The binder covers a patch of the ribonuclease P protein component from Clostridia that runs from a helix rich in aromatic and basic side chains, across several strands, to a positively charged region and the chain's C-terminal tail. All structures and binding effects described here are predicted by computer, not measured in a laboratory.

Target sequence: MMRFTATLKMNYEFARVYHKGKYAANRYVVVHYLKKKTPGNRLGVSCSRKVKGSVRRNRRKRLLRESYRLLEPGLEQGYDIVLIARDWREDPGCAAVADDIARTMRRIGLMKDRTPRARDDGEGNRDGKQNPAGDNPVL

Starting design, a 68-residue minibinder: QDEIRRLFARAQRFLARLEANGVDLDRIESPEDVARYMREYGGEDGAFASPSFFRFFYFFIQTDRFSQ

Predicted complex (target, then binder):
């Protein structure tokens, strides 16, 4: 399982996830996800434009990848996923970011061993507007 | 697939128009800012003026650009 998460590399692949997928926001991250027809997961990472400089942006993206790796064994498969780091002032550390991602993933049903939940009204149509992220999309 | 390529092309045209007019992308802090700039600089692409496009474009400009 952990051996096979491919990387989203092309701009249009990110665009497809943003346009066709759903998203959920939490304290440190925004999770975009799109169910696809092919097996396995693919991961793209990004961060808020408020984070300046390639060194700082790359550090945030590296943290997202490391956090995702910790969660990978427990994730549902068949998704294109984009993680976006919000503009935190101080580095929360990999454990805190991984927990934030995991809570978000569990909320949206991407964890394999998830507790059955009452149907929320944020899912089920193709407009994408029904995702009740709780936070506005502002990074 | 053709839909996404058209969307991507529209986003790139709008982005180029913003840059040609000296708009600082860092001042786009929300999808509402995208909507404001679309009204002023959208030109023919104003036909894509929808909340879903504004949200999409807002996330689109966060991502570091890669070669196709």
């Amino acid at each position: 399982m952990m051996r096979f998460t491919a990387t989203l590399k092309m701009n249009y692949e990110f665009a497809r996830v943003y346009h066709k997928g759903k998203y959920a926001a939490n304290r440190y991250v925004v999770v975009h996800y799109l169910k696809k027809k092919t097996p396995g997961n693919r991961l793209g990472v990004s961060c808020s434009r408020k984070v300046k400089g390639s060194v700082r942006r790359n550090r945030r993206k590296r943290l997202l990848r490391e956090s995702y790796r910790l969660l990978e064994p427990g994730l549902e498969q068949g998704y294109d996923i984009v993680l976006i780091a919000r503009d935190w002032r101080e580095d929360p550390g990999c454990a805190a970011v991984a927990d934030d991602i995991a809570r978000t993933m569990r909320r949206i049903g991407l964890m394999k061993d998830r507790t059955p939940r009452a149907r929320d009204d944020g899912e089920g149509n193709r407009d994408g507007k029904q995702n009740p992220a709780g936070d506005n999309p502002v990074l | 697939q053709d839909e996404i390529r058209r969307l991507f092309a529209r986003a790139q045209r709008f982005l180029a128009r913003l840059e040609a007019n000296g708009v600082d992308l860092d001042r786009i802090e929300s999808p509402e800012d995208v909507a404001r700039y679309m009204r002023e600089y959208g030109g023919e692409d104003g036909a894509f003026a929808s909340p879903s496009f504004f949200r999409f474009f807002y996330f689109f400009i966060q991502t570091d650009r890669f070669s196709q």

The binder's first helix lies along the target helix bearing N11, A15, R16, H19 and K20. Its fourth helix reaches the target's strands and tail, and the following loop meets the target's F14, Y18, R57 and K61. Each mutant is built on the running best, initially the starting design, and every change is to a binder residue.

The first mutant is E3->N + S67->T. E3 forms a salt bridge with the target's K20, while loop residue S67 has no lasting contact. By the model, this mutant is less likely to bind. Neither new residue holds on to the target, although the binder's E29 and E32 find partners in the target's K50 and N136. The lost charge pair may contribute, but the contacts leave the cause unsettled.

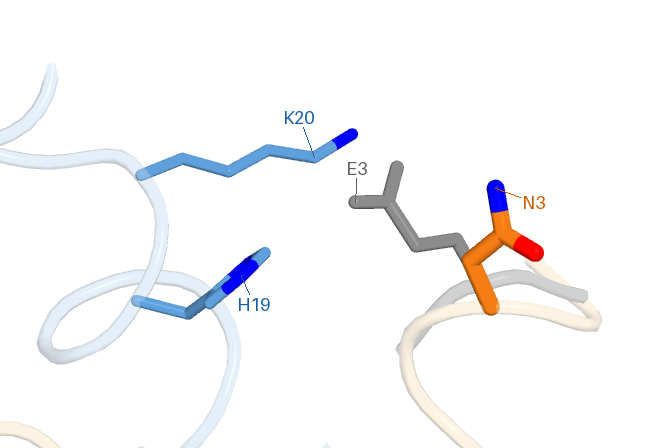
E3->N beside the target's H19 and K20, with the old side chain gray, the new one orange and target residues blue. These views use one predicted model apiece and draw its polar contacts as dashes; the description keeps to bonds found in a majority of the models.

S30->L + P51->K alters a loop serine that grazes the target's V138 and a proline in the fourth helix that makes no regular contact. The model finds binding far less likely and cannot place the binder with confidence. Contacts do not explain this. Serine and proline often help start helices, so the binder's own shape may suffer.

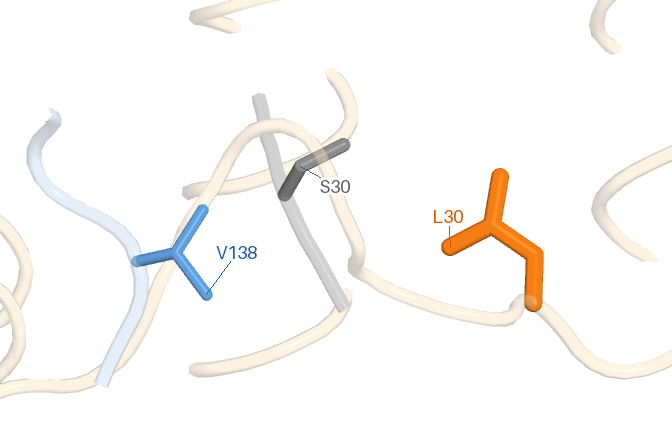
S30->L near the target's V138.

In E3->R + Q62->G, the partner of the target's K20 changes along with Q62, which ends the fourth helix, hydrogen-bonds with the target's S46, R49 and R57, and rests against R49 and L139. Predicted binding becomes far less likely, with no reliable placement. Arginine could repel K20, and flexible glycine could loosen the helix end.

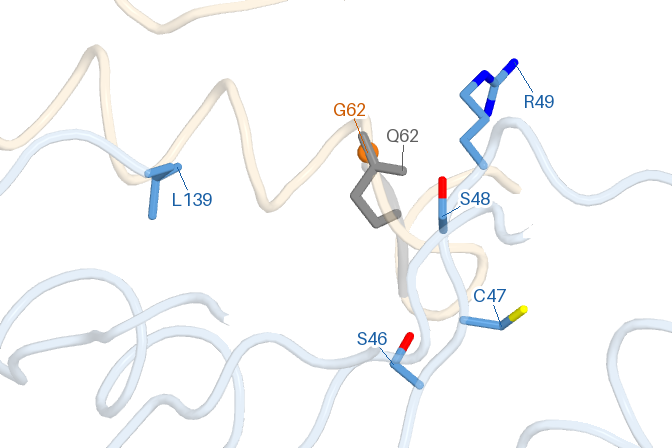
Q62->G with the target's S46, C47, S48, R49 and L139.

F8->M + F66->W replaces phenylalanines in the first helix and the C-terminal loop, both lying against the target's N11. This mutant is more likely to bind, by the model, and becomes the running best. M8 touches the target's N11, Y12 and A15, and the binder's Q1 now meets Y12, while W66 has no consistent contact. Flexible methionine may follow the helix surface better than a rigid ring, though neither change is tested alone.

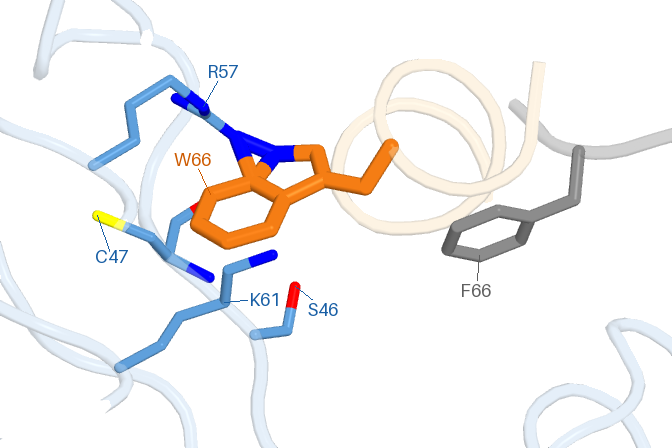
F66->W with the target's S46, C47, R57 and K61.

F59->E changes a fourth-helix residue nestled among the target's Y18, V30, H32, I84, P137 and L139. The mutant is far less likely to bind, by the model, and no dependable complex emerges. This largely nonpolar pocket probably needs the ring to fill it. A carboxylate would have to shed its water there with little in return.

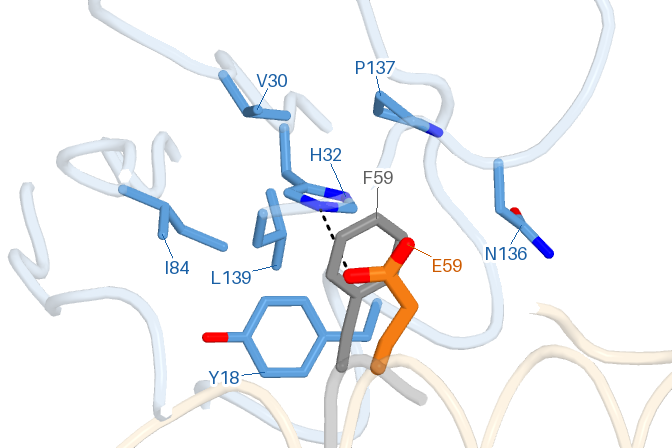
F59->E among the target's Y18, V30, H32, I84, P137 and L139.

I4->E concerns a first-helix isoleucine lying against the target's Y12, A15, R16 and H19. The model makes this mutant more likely to bind, so it becomes the running best. E4 still touches Y12 and R16 and adds a salt bridge to R16, which plausibly prefers an acidic neighbor. The binder's S52 and R55 also gain hydrogen bonds to the same target helix, while its L25 and D26 lose contacts with the target's R49 and K52.

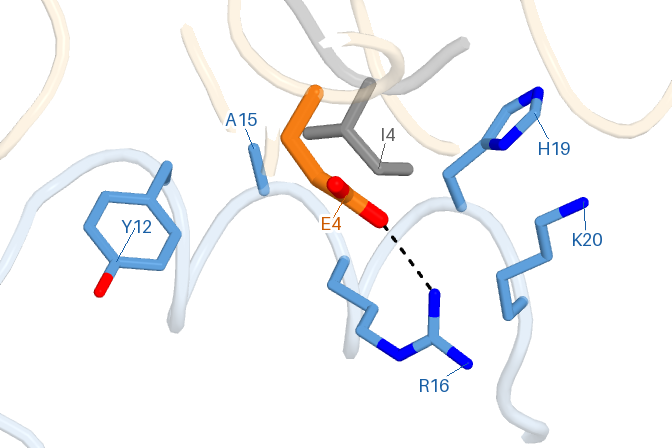
I4->E beside the target's Y12, A15, R16, H19 and K20.

Next comes E29->S + F56->Y. Loop residue E29 brushes the target's P137 and V138, and F56, in the fourth helix, sits on the target's A15, Y18 and H19. Binding is less likely in the model. Y56 keeps the same neighbors and S29 stays peripheral, but the binder's D64 loses its hydrogen bond to the target's S46. The added hydroxyl may fit poorly, although the contacts show no clear cause.

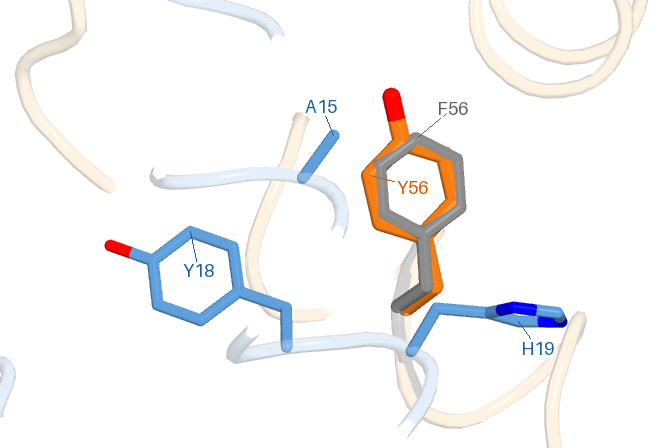
F56->Y against the target's A15, Y18 and H19.

L25->I + F53->W involves a loop residue and a fourth-helix residue that only skim the target's R49 and H19, respectively. By the model, the mutant is about as likely to bind as the running best, which stays. I25 settles against R49 as the binder's Q62 stops packing there, and W53 remains marginal. These edge positions seem to tolerate similar side chains.

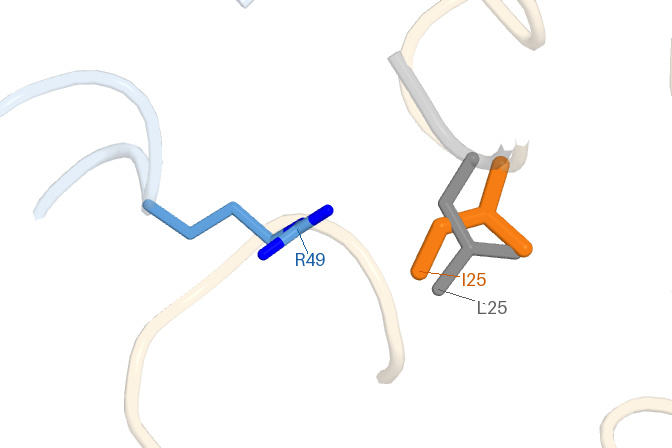
L25->I next to the target's R49.

Q1->I changes the binder's N-terminal residue, which leans on the target's Y12. The model considers this mutant less likely to bind. I1 still touches Y12, but far away the binder's Q62 and D64 lose hydrogen bonds to the target's R49 and S46, while other contacts form nearby. An exposed chain end may suit a polar residue better, though the local contacts do not show why.

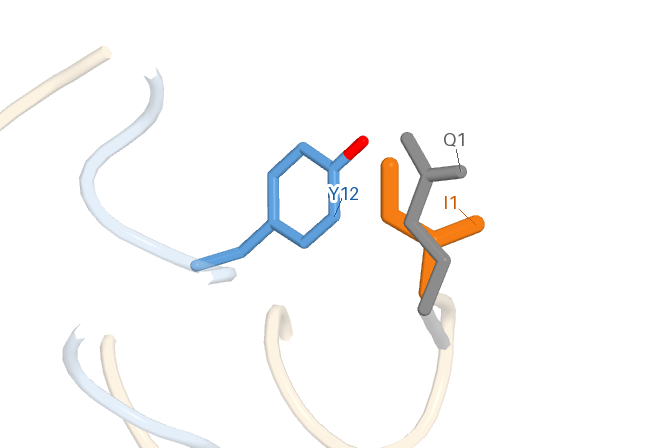
Q1->I beside the target's Y12.

F56->V + R65->V removes the ring covering the target's A15, Y18 and H19, along with a loop arginine resting on the target's F14. This mutant is far less likely to bind, by the model. V65 touches the target's N11 and F14, but V56 no longer reaches A15. Valine is short and a poor helix former, so it may leave a gap and weaken the fourth helix.

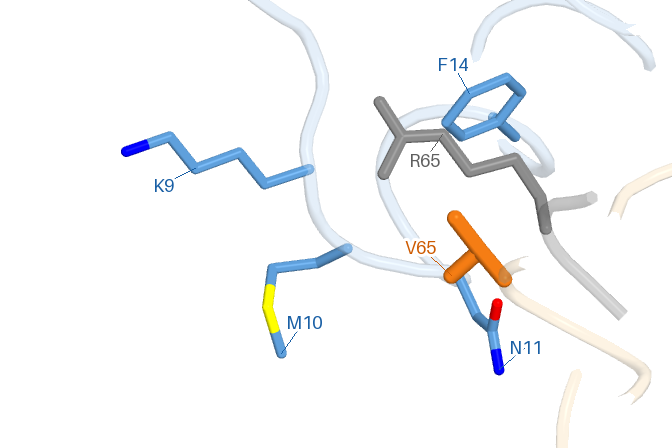
R65->V with the target's K9, M10, N11 and F14.

E3->R + F56->V combines changes seen before, at the salt bridge to the target's K20 and the ring over its A15, Y18 and H19. The computed result is a mutant far less likely to bind. R3 puts a positive charge near K20, and V56 again misses A15. Both mutants carrying valine here share that gap, which suggests that bulk matters, though repulsion may add to the cost.

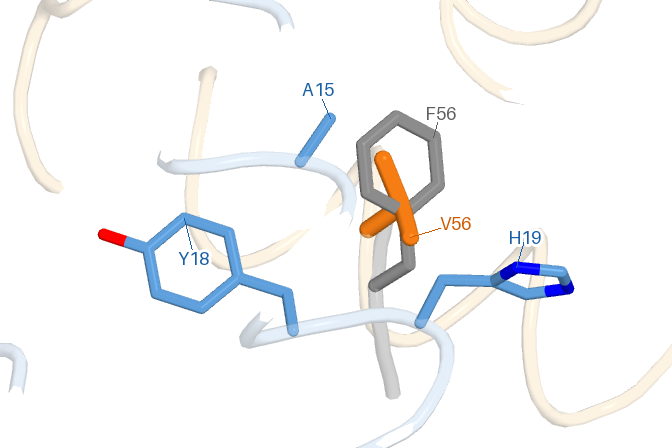
F56->V against the target's A15, Y18 and H19.

In E29->L + R55->G, E29 is at the fringe of the target's tail, while R55, in the fourth helix, hydrogen-bonds to the backbone of the target's Y18 and H19 and lies against Y23. Binding is far less likely by the model, which finds no convincing arrangement. Glycine can make none of those side-chain contacts and may also destabilize the helix.

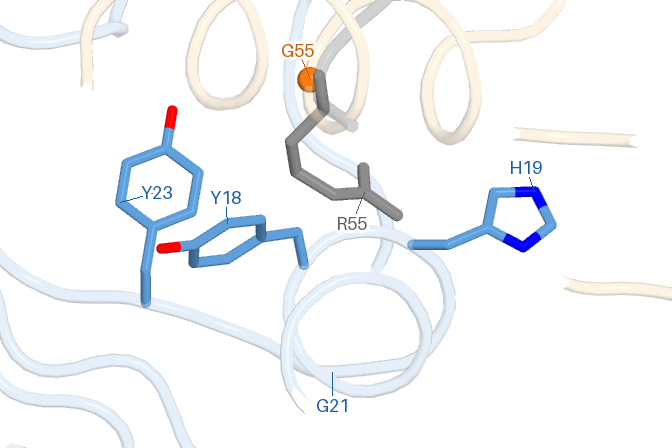
R55->G with the target's Y18, H19, G21 and Y23.

R55->L + Y58->H changes the same arginine and its helix neighbor Y58, which packs against the target's P137 and L139 and hydrogen-bonds to their backbone. The model rates the mutant far less likely to bind. L55 keeps the contact with the target's Y23 but loses the hydrogen bonds, and the smaller H58 scarcely reaches the tail. Both sites probably reward a long side chain with a polar tip, though their shares cannot be separated.

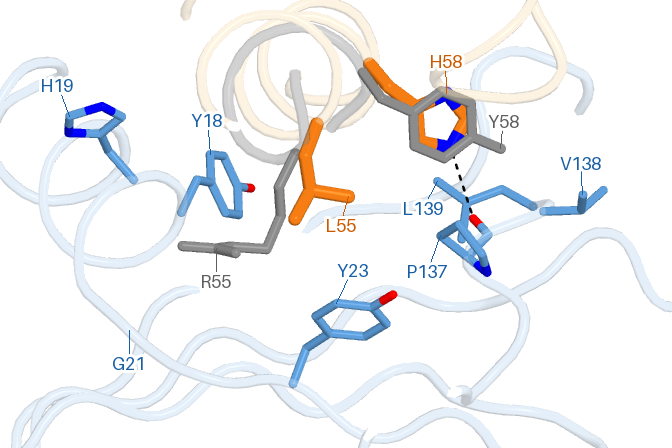
R55->L + Y58->H with the target's Y18, H19, Y23, P137 and L139.

Q62->K + R65->N changes residues that rest on the target's R49 and F14, respectively, with Q62 also joined to R49 backbone to backbone. By the model, this mutant is more likely to bind, and it becomes the running best. K62 keeps that backbone bond and lies against the target's L139. N65 retains F14 and hydrogen-bonds to the target's Y18 and S46, while the binder's T63 and D64 gain contacts with the target's R49 and C47. The compact amide may help seat the loop, although lysine could share the credit.

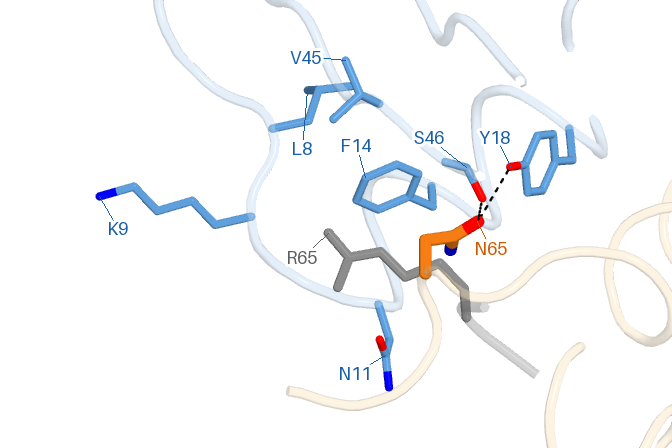
R65->N among the target's N11, F14, Y18, V45 and S46.

E3->F puts an aromatic ring in place of the glutamate paired with the target's K20. The predicted likelihood of binding is essentially unchanged, and the running best keeps E3. F3 lies against the target's H19, as does the binder's S52. The new packing may offset the lost salt bridge, which appears replaceable.

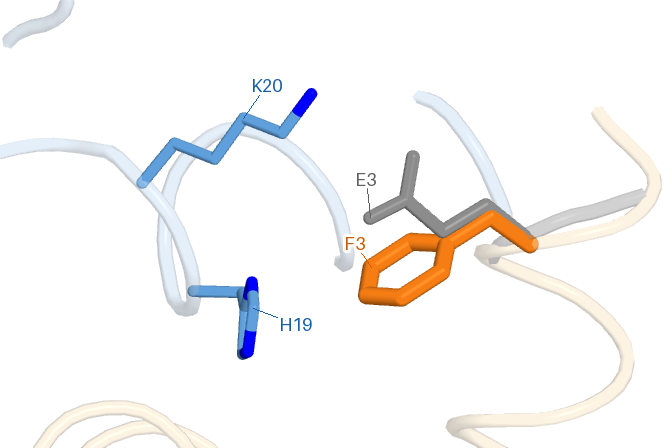
E3->F beside the target's H19 and K20.

L7->M + F53->H alters two neighbors of the target's H19: L7 presses on it from the first helix, and F53 just grazes it. The mutant is far less likely to bind, by the model. Both new residues keep much the same contacts, and the binder's D64 loses a backbone hydrogen bond to the target's S46. This hardly explains so large a drop. Packing within the binder may be disturbed.

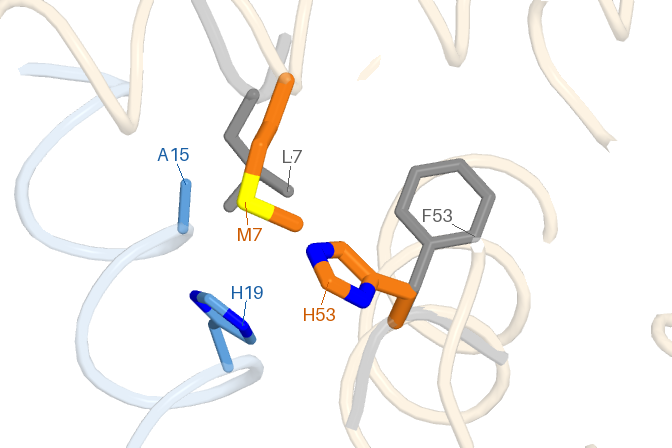
L7->M + F53->H near the target's A15 and H19.

E4->I + N65->R restores two starting residues. E4 touches the target's Y12, A15 and R16, while N65 sits on its F14 and bonds to Y18 and S46. In the model, binding becomes far less likely. I4 keeps Y12 and R16, while R65 turns toward the target's K9 and N11, giving up Y18 and S46. The binder's T63 and D64 lose backbone hydrogen bonds too. This supports the earlier gains without showing which reversal costs more.

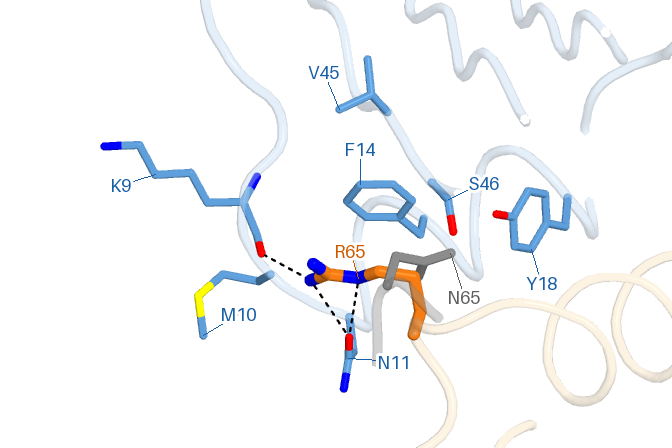
N65->R with the target's K9, N11, F14, Y18 and S46.

In M8->L + T63->D, M8 spans the target's N11, Y12 and A15, and loop residue T63 touches the target's I84 and bonds through its backbone to R49. The model finds this mutant far less likely to bind. L8 loses N11. D63 leaves I84 for the target's Y18 and S46, and the binder's N65 loses its hydrogen bonds to both. Aspartate may be competing for the asparagine's partners, so a new hydrogen bond need not be a net gain.

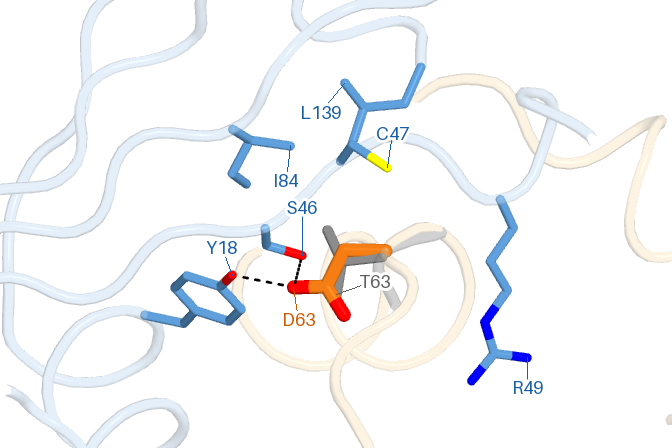
T63->D among the target's Y18, S46, R49 and I84.

Q1->H + F56->Y changes the residue on the target's Y12 and the ring over its A15, Y18 and H19. This mutant is less likely to bind, by the model. H1 adds a hydrogen bond to Y12 and Y56 keeps its neighbors, but the binder's E4 and M8 lose the target's A15 and N11, respectively. Both mutants with tyrosine at 56 fall behind, hinting that the hydroxyl is unwelcome, though it is never tested alone.

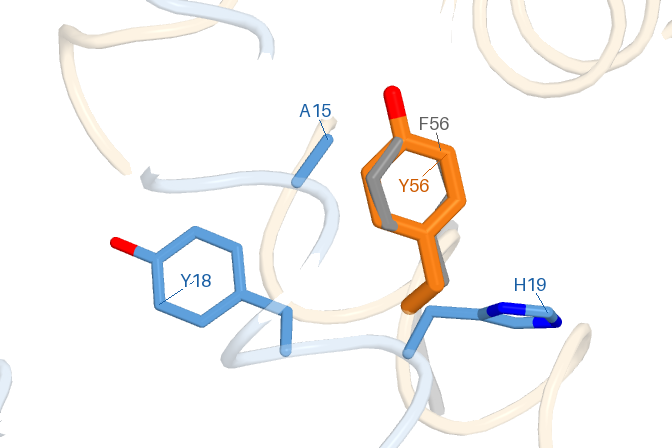
F56->Y with the target's A15, Y18 and H19.

The best design overall carries I4->E + F8->M + Q62->K + R65->N + F66->W. By the model, it is far more likely to bind than the starting design, and its interface is predicted with confidence. Here W66 lies against the target's N11, F14, A15 and Y18.

Final design: QDEERRLMARAQRFLARLEANGVDLDRIESPEDVARYMREYGGEDGAFASPSFFRFFYFFIKTDNWSQ

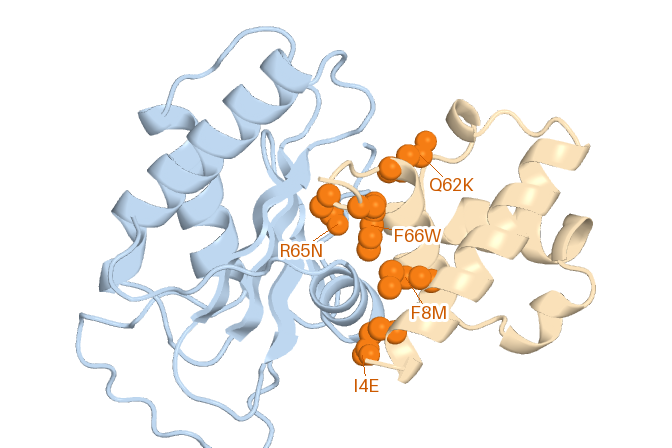
The whole final complex, with the target pale blue, the binder pale orange and side chains that differ from the start as orange spheres.

For this target, the predictions favor an aromatic center on the binder's fourth helix: F59 in the pocket around the target's Y18, H32 and I84, and F56 over its A15 and H19. On either side, the binder's R55 and Y58 supply long side chains that hydrogen-bond to the target's backbone. The first helix does best with acidic E4 facing the target's R16, flexible M8 along its N11, Y12 and A15, and polar Q1 at the tip.

Around the binder's C-terminal loop, the favored pattern is K62 and T63 bonding through their backbone to the target's R49, acidic D64 pairing with its R57 and K61, and compact N65 bridging its Y18 and S46. D64 is never varied, so its role rests on contacts alone.

The predictions disfavor an acid at binder position 59 and isoleucine at 1 or 4. With less certainty, because these changes come in pairs, they disfavor valine or tyrosine at 56, glycine at 55 or 62, leucine at 55, histidine at 58, aspartate at 63 and arginine at 3. Positions with few target contacts also call for care, since they may hold the binder in shape.